The binder covered a stretch of the target made up of an exposed β-strand and the helices beside it. The strand offered backbone hydrogen-bonding groups, while the helices offered a mix of hydrophobic and charged side chains. The target was a GIY-YIG nuclease family protein from the Patescibacteria group, possibly a single domain of it, and the binder was a 93-residue minibinder.

Target sequence: MKYTVYVVRNRERNKIYIGYTSNLIKRLARHNKELPGKKSSFTSKMNGHWEVAYSEDHSTIEEAMAREKYLKSYRGRAFIKKIIGQ

Starting binder: QALEIDVSKLSPEELRRRMLALRKAIARLRGNPDALPEAVTVPAGDAPGNPPPGATVTFVIPEPEGLSPAALRERLRFQLAAYRRELEAKRAQ

Structure prediction before any mutation:
């Protein structure tokens, strides 16, 4: 089983979102309001298009959760902002 | 050779030129020089915070327009790491 930690970017709004999922394609479609069903409250409320900027694949959900936590930290967000270029 | 790069002193134009050259080099290693990569995979050791060694780390190569010089340098470092990874994988075949 594959668990993906991901960073998506909305260039129009200059925003990022950090999450994890077992199905990145489906999750990205929900961020972009492309699938019927429940919406992510944060990303689905923002205008514009969300695109993947960074991802990590892990074999366990525990590893993915730990990495999401790191990427959401001050140091993790600083790294993400540097590679996204804003 | 041409990939020995001191990125700290390159102008933004030089950084963008080298990023494109490296994308082309990766495309050649992948066997399709006309298909420039939109994303690259780097070794886990090049990702922040020391992910597990079995992790697969991928980032999207953005168009370089609007990127700060610091962002261009960091992305060039990642593309170089990805190129070395691809080269090592090719040599193991």
């Amino acid at each position: 089983m594959k668990y993906t930690v991901y960073v998506v970017r909305n260039r129009e709004r200059n925003k990022i979102y950090i999450g994890y999922t077992s199905n990145l394609i489906k999750r990205l479609a929900r961020h972009n309001k492309e699938l019927p069903g429940k919406k992510s409250s944060f990303t689905s409320k923002m205008n514009g298009h969300w695109e993947v900027a960074y991802s990590e694949d892990h074999s366990t959900i525990e590893e993915a959760m730990a990495r999401e936590k790191y990427l959401k930290s001050y140091r993790g967000r600083a790294f993400i902002k540097k590679i996204i270029g804003q | 050779q041409a990939l020995e790069i001191d990125v700290s002193k390159l102008s933004p134009e030089e950084l963008r030129r080298r990023m494109l050259a490296l994308r082309k080099a990766i495309a050649r290693l992948r066997g399709n020089p006309d298909a420039l990569p939109e994303a690259v995979t780097v070794p886990a050791g090049d990702a922040p915070g020391n992910p597990p060694p079995g992790a697969t780390v991928t980032f999207v190569i953005p168009e370089p327009e609007g990127l700060s010089p610091a962002a261009l340098r960091e992305r060039l470092r990642f593309q170089l790491a990805a190129y070395r990874r691809e080269l090592e994988a090719k040599r193991a075949q």

Every structure here was computed, and every binding outcome is a prediction drawn from those models, with nothing measured.

The starting binder touched the target in three places. A loop carrying P48, P51 and P52 lay against the target's E63, R67, Y70 and F79. The binder's second strand, through T56, T58 and V60, paired with the backbone of the target's D57, S55 and A53. Its second helix set E74, R75 and F78 against the target's F79, K82 and I83. Each variant was made from the best design so far, called the baseline, and all substitutions were in the binder.

Introduce S to G at position 68 and A to E at position 71, and what you got was a decline in predicted binding. The variant could not be placed confidently on the target. Both original residues had only grazed the target's G85, with A71 also near its K82, so lost contacts explain little. Glycine may have loosened the loop leading into the binder's helix.

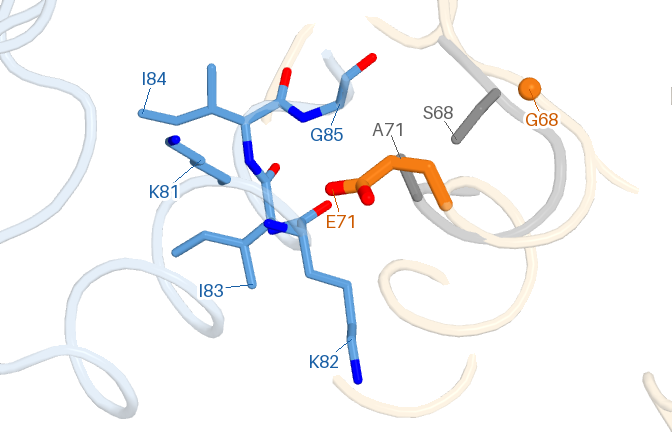
S68G and A71E laid onto the earlier pose near target K82 and G85, with old side chains gray, new ones orange and target residues blue. Each close-up shows one of several predicted models, with close polar atoms joined by dashes; some don't hold up in repeat predictions, and the text doesn't count them.

Predicted binding after T to E at position 58 and F to A at position 59 was far worse than that of the baseline, and no reliable pose emerged. T58 had paired with the target's S55 backbone, and F59 had rested on the target's Y54. Alanine removes most of a hydrophobic side chain and glutamate favors strands less than threonine does, so either could have undermined the pairing.

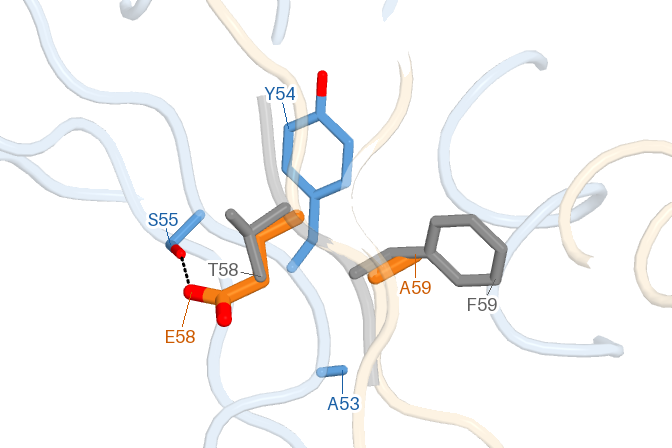
T58E and F59A beside target A53, Y54 and S55.

For the variant with P to G at position 52, T to A at position 56 and F to L at position 78, the interface was predicted to bind far worse. Its position on the target was uncertain. The original residues had met the target's E63, its D57 backbone, and its F79 and I83, respectively. With all three parts of the interface altered at once, no one substitution could be blamed.

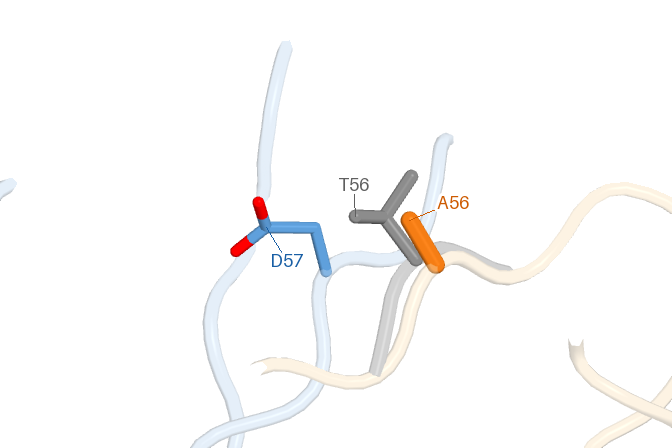
T56A next to target D57.

Of the two, the baseline and a variant with P to K at position 48 and E to K at position 74, the baseline was by far the better predicted binder. The variant found no convincing pose. P48 had nestled against the target's Y70 and F79 while its backbone hydrogen-bonded to the target's R67, and E74 had lain against the target's K82. The new lysines brought positive charge toward already positive residues, which plausibly caused repulsion.

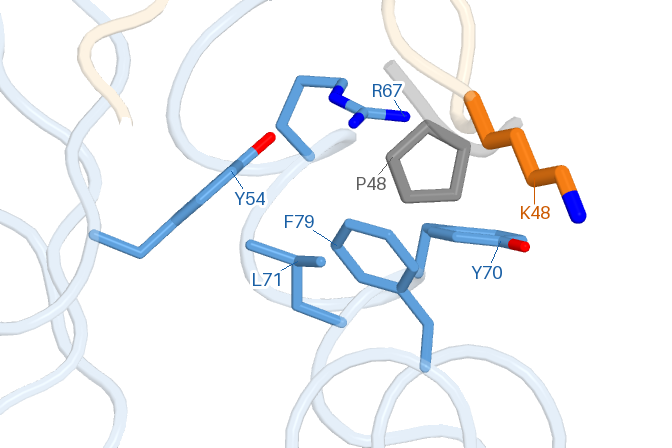
P48K laid onto the earlier pose among target R67, Y70 and F79.

Introduce P to Y at position 51 and V to N at position 57, and the result was a steep fall in predicted binding, with no dependable model of the complex. P51 had leaned on the target's R67, and V57 on its Y54 and E56. Valine is well suited to a strand and to covering an aromatic ring, whereas asparagine is poor at both. The bulky tyrosine may also have disturbed the loop.

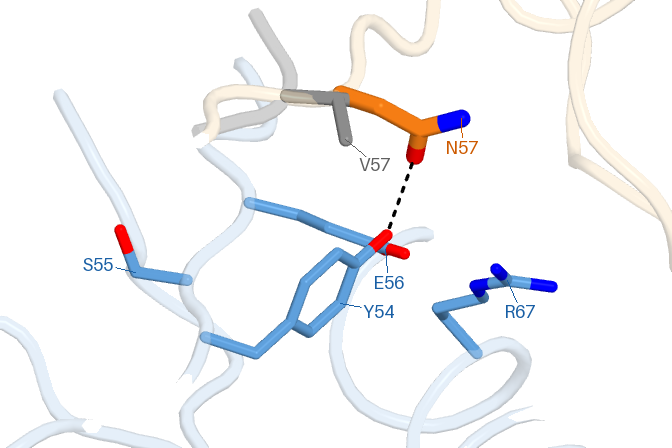
V57N near target Y54, E56 and R67.

After P to A at position 52 and L to A at position 67, predicted binding was worse than the baseline's. The pose became uncertain. P52 had sat against the target's E63 and L67 against its G85, and trimming both to alanine may have left too little surface at these edges of the interface.

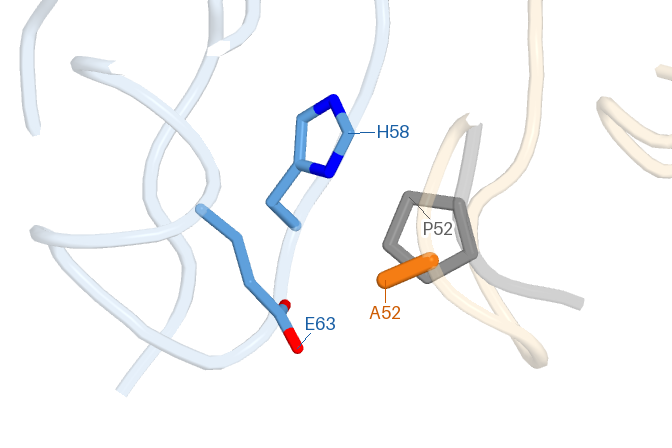
P52A beside target H58 and E63.

For the variant with P to E at position 48 and R to L at position 75, the modelled interface bound far worse, and no trustworthy pose was found. R75 had rested on the target's I83 and hydrogen-bonded to its backbone, a bond that leucine's side chain cannot make. At position 48, a negative charge had now fared as badly as a positive one. That hinted that the target's Y70 and F79 suited proline's compact ring, though neither substitution had been tested alone.

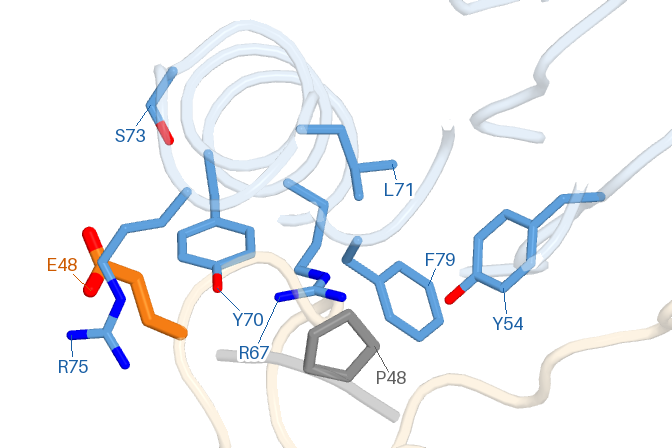
P48E laid onto the earlier pose near target R67, Y70 and F79.

Between the baseline and a variant with A to V at position 47 and F to L at position 59, the better predicted binder was the variant. A47 had hardly reached the target's Y54 and R67, whereas V47 made real contact with its F79. Position 59 changed partners, from the target's Y54 to its I83. The pair seemed to fit this hydrophobic patch more snugly, although their contributions could not be separated. Both were carried forward as the new baseline.

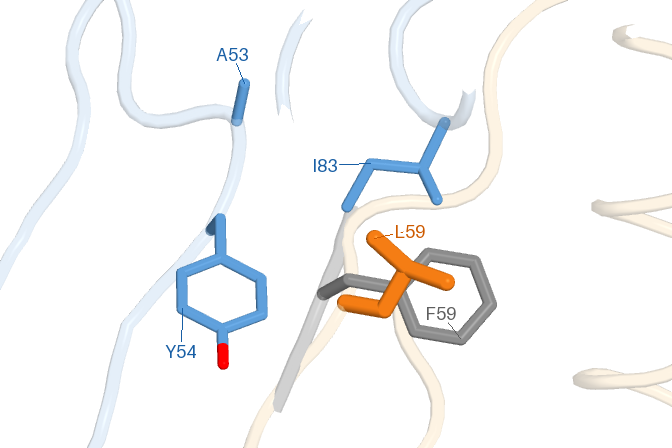
F59L among target A53, Y54 and I83.

Introduce P to G at position 52, A to R at position 55 and A to M at position 71, and predicted binding dropped sharply. The variant had no well-defined pose. P52 had been lying against the target's H58 and E63, while the alanines only brushed the target, A55 at D57 and H58, and A71 at K82 and G85. A more flexible loop, or crowding by the two long side chains, might account for the loss.

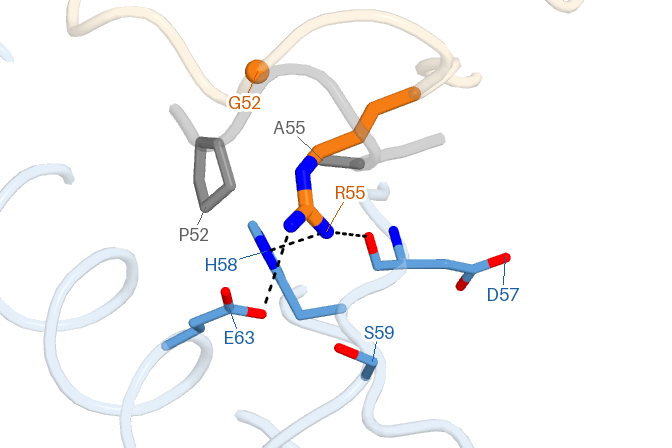
A55R and P52G near target D57, H58 and E63.

Binding after P to L at position 48 and P to R at position 52 was predicted to be far worse than that of the baseline. Where the binder sat was again unclear. Leucine kept position 48 hydrophobic for the target's Y70 and F79, and arginine might have paired with the target's E63, yet the combination fared badly. Proline restricts the backbone, so losing two probably cost the loop its shape.

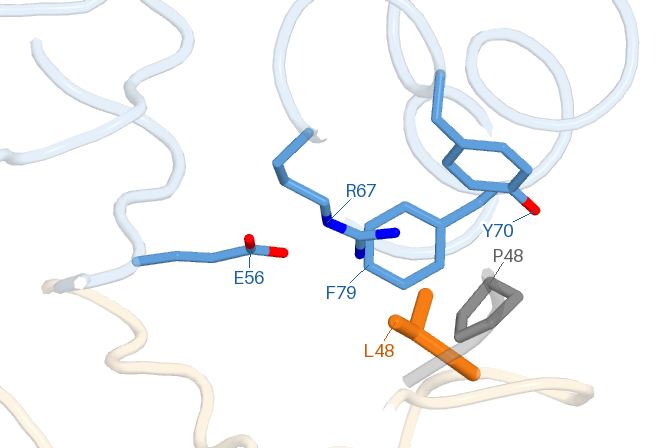
P48L among target R67, Y70 and F79.

For the variant with G to L at position 66 and L to A at position 67, the interface was predicted to bind about as before. L66 just reached the target's G85, where glycine had made no steady contact, and A67 gave up leucine's faint touch on the target's I84 and G85. The binder's R75 also gained a hydrogen bond to the target's I84 backbone. These small trades suggested that leucine at position 67 was dispensable here, and the baseline stayed.

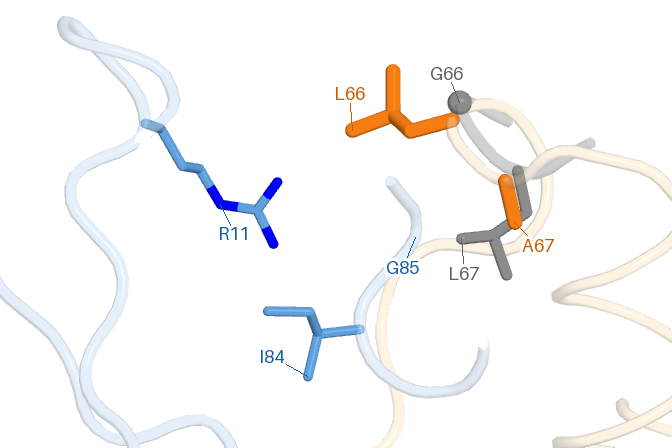
G66L and L67A near target I84 and G85.

Of the baseline and a variant with L to Y at position 59 and L to F at position 67, the baseline was predicted to bind better. Y59 still lay on the target's I83, and F67 pressed against its I84 and G85, which leucine had only skimmed. The contacts therefore did not explain the decline. One possibility was that tyrosine's larger ring and polar hydroxyl suited the hydrophobic site less well than leucine.

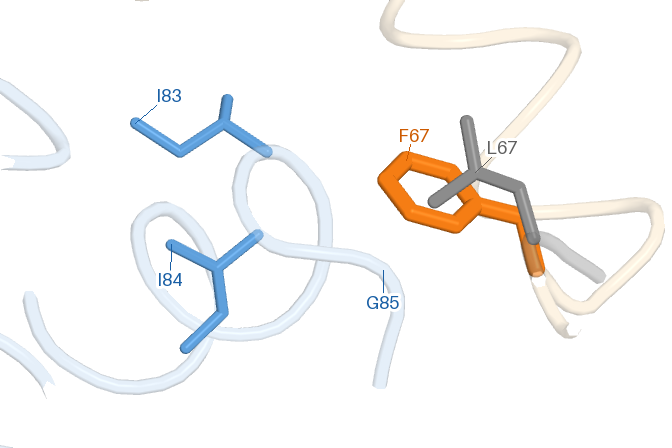
L67F against target I83, I84 and G85.

Introduce V to Q at position 47 and G to I at position 49, and what followed was a large predicted loss of binding, with no credible pose. V47 had covered the target's F79, and G49's backbone had hydrogen-bonded to the target's R67. Glutamine is a polar partner for a phenyl ring, and isoleucine cannot adopt many of the backbone angles open to glycine. Either could have unseated the loop.

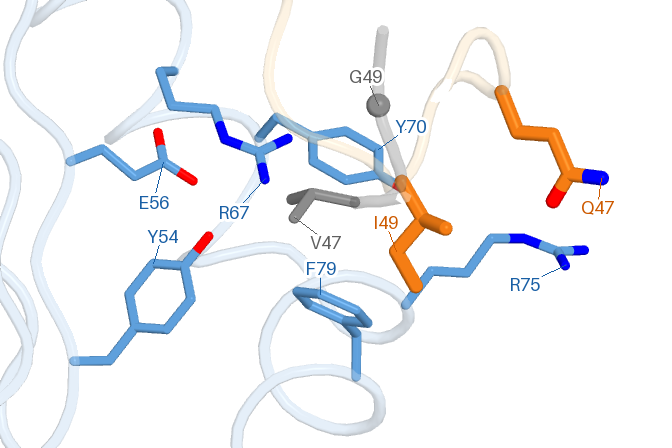
V47Q and G49I near target Y54, R67 and F79.

Predicted binding after T to K at position 56, T to Y at position 58 and R to N at position 75 was far better than the baseline's. K56 and Y58 preserved the backbone pairing with the target's D57 and S55. N75 kept a hydrogen bond to the target's I83 backbone without arginine's packing. Elsewhere in the binder, L67 settled onto the target's I84 and S68 hydrogen-bonded to its G85, while L59 lost touch with its I83.

Lysine may have complemented the acidic D57, although no salt bridge was seen, and the shorter asparagine may have let the neighboring loop approach the target. The credit could not be divided, and all three substitutions entered the baseline.

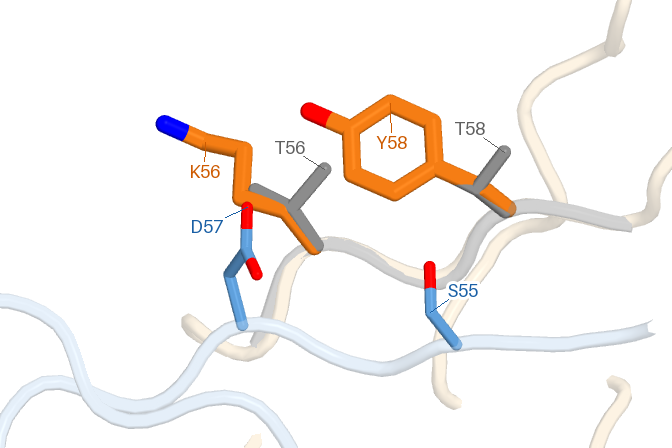
T56K and T58Y alongside target S55 and D57.

For the variant with P to I at position 52, V to E at position 57 and A to F at position 70, the computed interface bound far worse. No stable placement emerged. P52 had contacted the target's H58 and E63, and A70 had scarcely met its K82. V57 had lain on the target's Y54 and E56, so glutamate there likely both lost hydrophobic contact and faced a like charge.

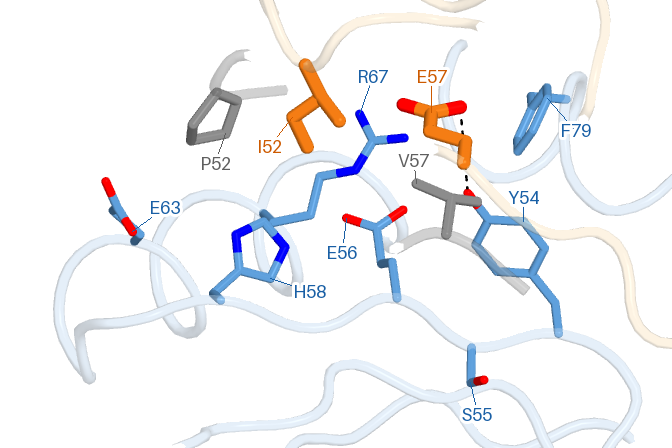
V57E and P52I near target Y54, E56, H58 and E63.

Of the two, the baseline and a variant with Y to T at position 58 and F to L at position 78, the better predicted binder was the variant. The restored threonine kept the backbone bond to the target's S55. Position 78 shifted from the target's I83 to its F79, and the binder's L59 regained I83. Some contacts went: V60 with the target's V52, L67 with its I84, and the backbone-to-backbone bond between S68 and its G85.

The two leucines may have shared the hydrophobic patch more comfortably, or threonine may have steadied the strand. Leucine at position 78 had also appeared in a much poorer variant, so any benefit depended on its company. Both substitutions were carried forward.

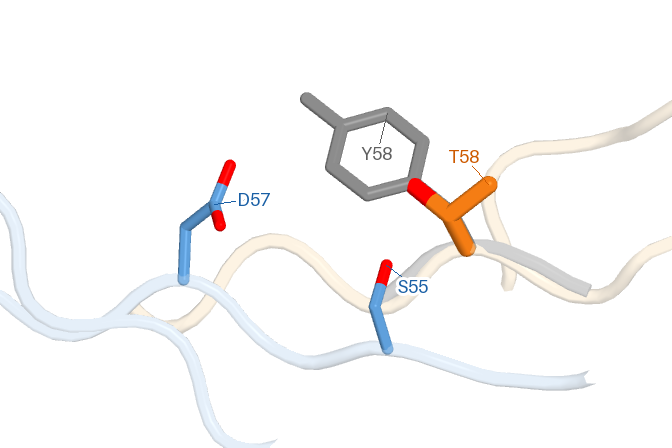
Y58T beside target S55 and D57.

Introduce P to I at position 52 and A to Q at position 70, and what you got was weaker predicted binding. I52 kept contact with the target's E63 but lost its H58, while Q70 lay against the target's K82, which alanine had barely reached. The added contact apparently did not make up for a poorer fit in the loop.

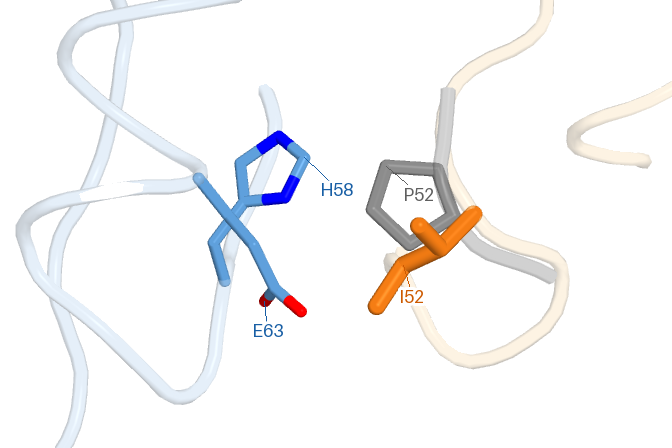
P52I next to target H58 and E63.

Binding after P to S at position 52 and L to F at position 67 was predicted to be on par with that of the baseline. S52 traded proline's packing on the target's H58 and E63 for a hydrogen bond to E63, and F67 made fuller contact with the target's I84 and G85. The binder's S68 regained its backbone bond to G85, A71 met the target's K82, and N75 hydrogen-bonded to that residue's backbone. More contacts brought no clear advantage, and the baseline stayed.

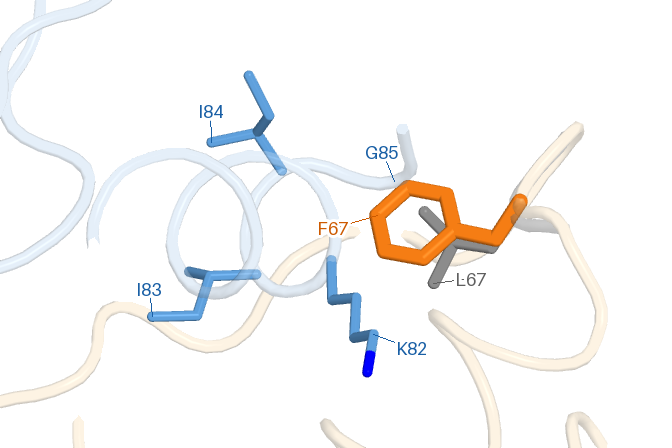
L67F near target K82, I83, I84 and G85.

The best design overall had a confidently modelled interface and was predicted to bind far better than the starting binder. It carried A to V at position 47, T to K at position 56, F to L at position 59, R to N at position 75 and F to L at position 78.

Final binder: QALEIDVSKLSPEELRRRMLALRKAIARLRGNPDALPEAVTVPAGDVPGNPPPGAKVTLVIPEPEGLSPAALRENLRLQLAAYRRELEAKRAQ

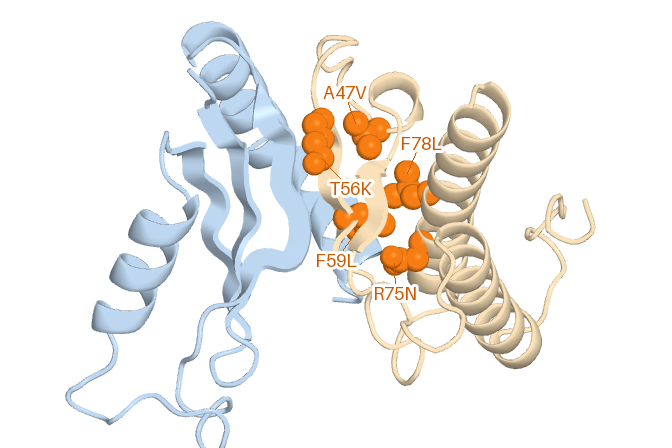
The whole final complex, with the target pale blue, the binder pale orange and side chains that differ from the start as orange spheres.

The predictions favored a binder that paired its backbone with the target's A53, S55 and D57 through positions 60, 58 and 56, with valine, threonine and lysine there in the best design. They favored medium-sized aliphatic side chains on the hydrophobic patch: V57 on the target's Y54, V47 and L78 on its F79, and L59 on its I83. In the loop, they favored P48 against the target's Y70 and F79, with G49 and P51 at its R67. Position 52 did best with proline, though serine, able to hydrogen-bond to the target's E63, appeared tolerable. On the helix, they favored E74 beside the target's K82 and a hydrogen-bond donor such as N75 for its I83 backbone.

Because substitutions always came in groups, the cautions are inferences. The predictions argued against replacing P48 or G49, putting polar residues at 47 or 57, using alanine or tyrosine at 59, or placing lysine at 74. Adding bulk at positions 66, 67, 70 and 71, along the rim of the interface, brought no predicted gain.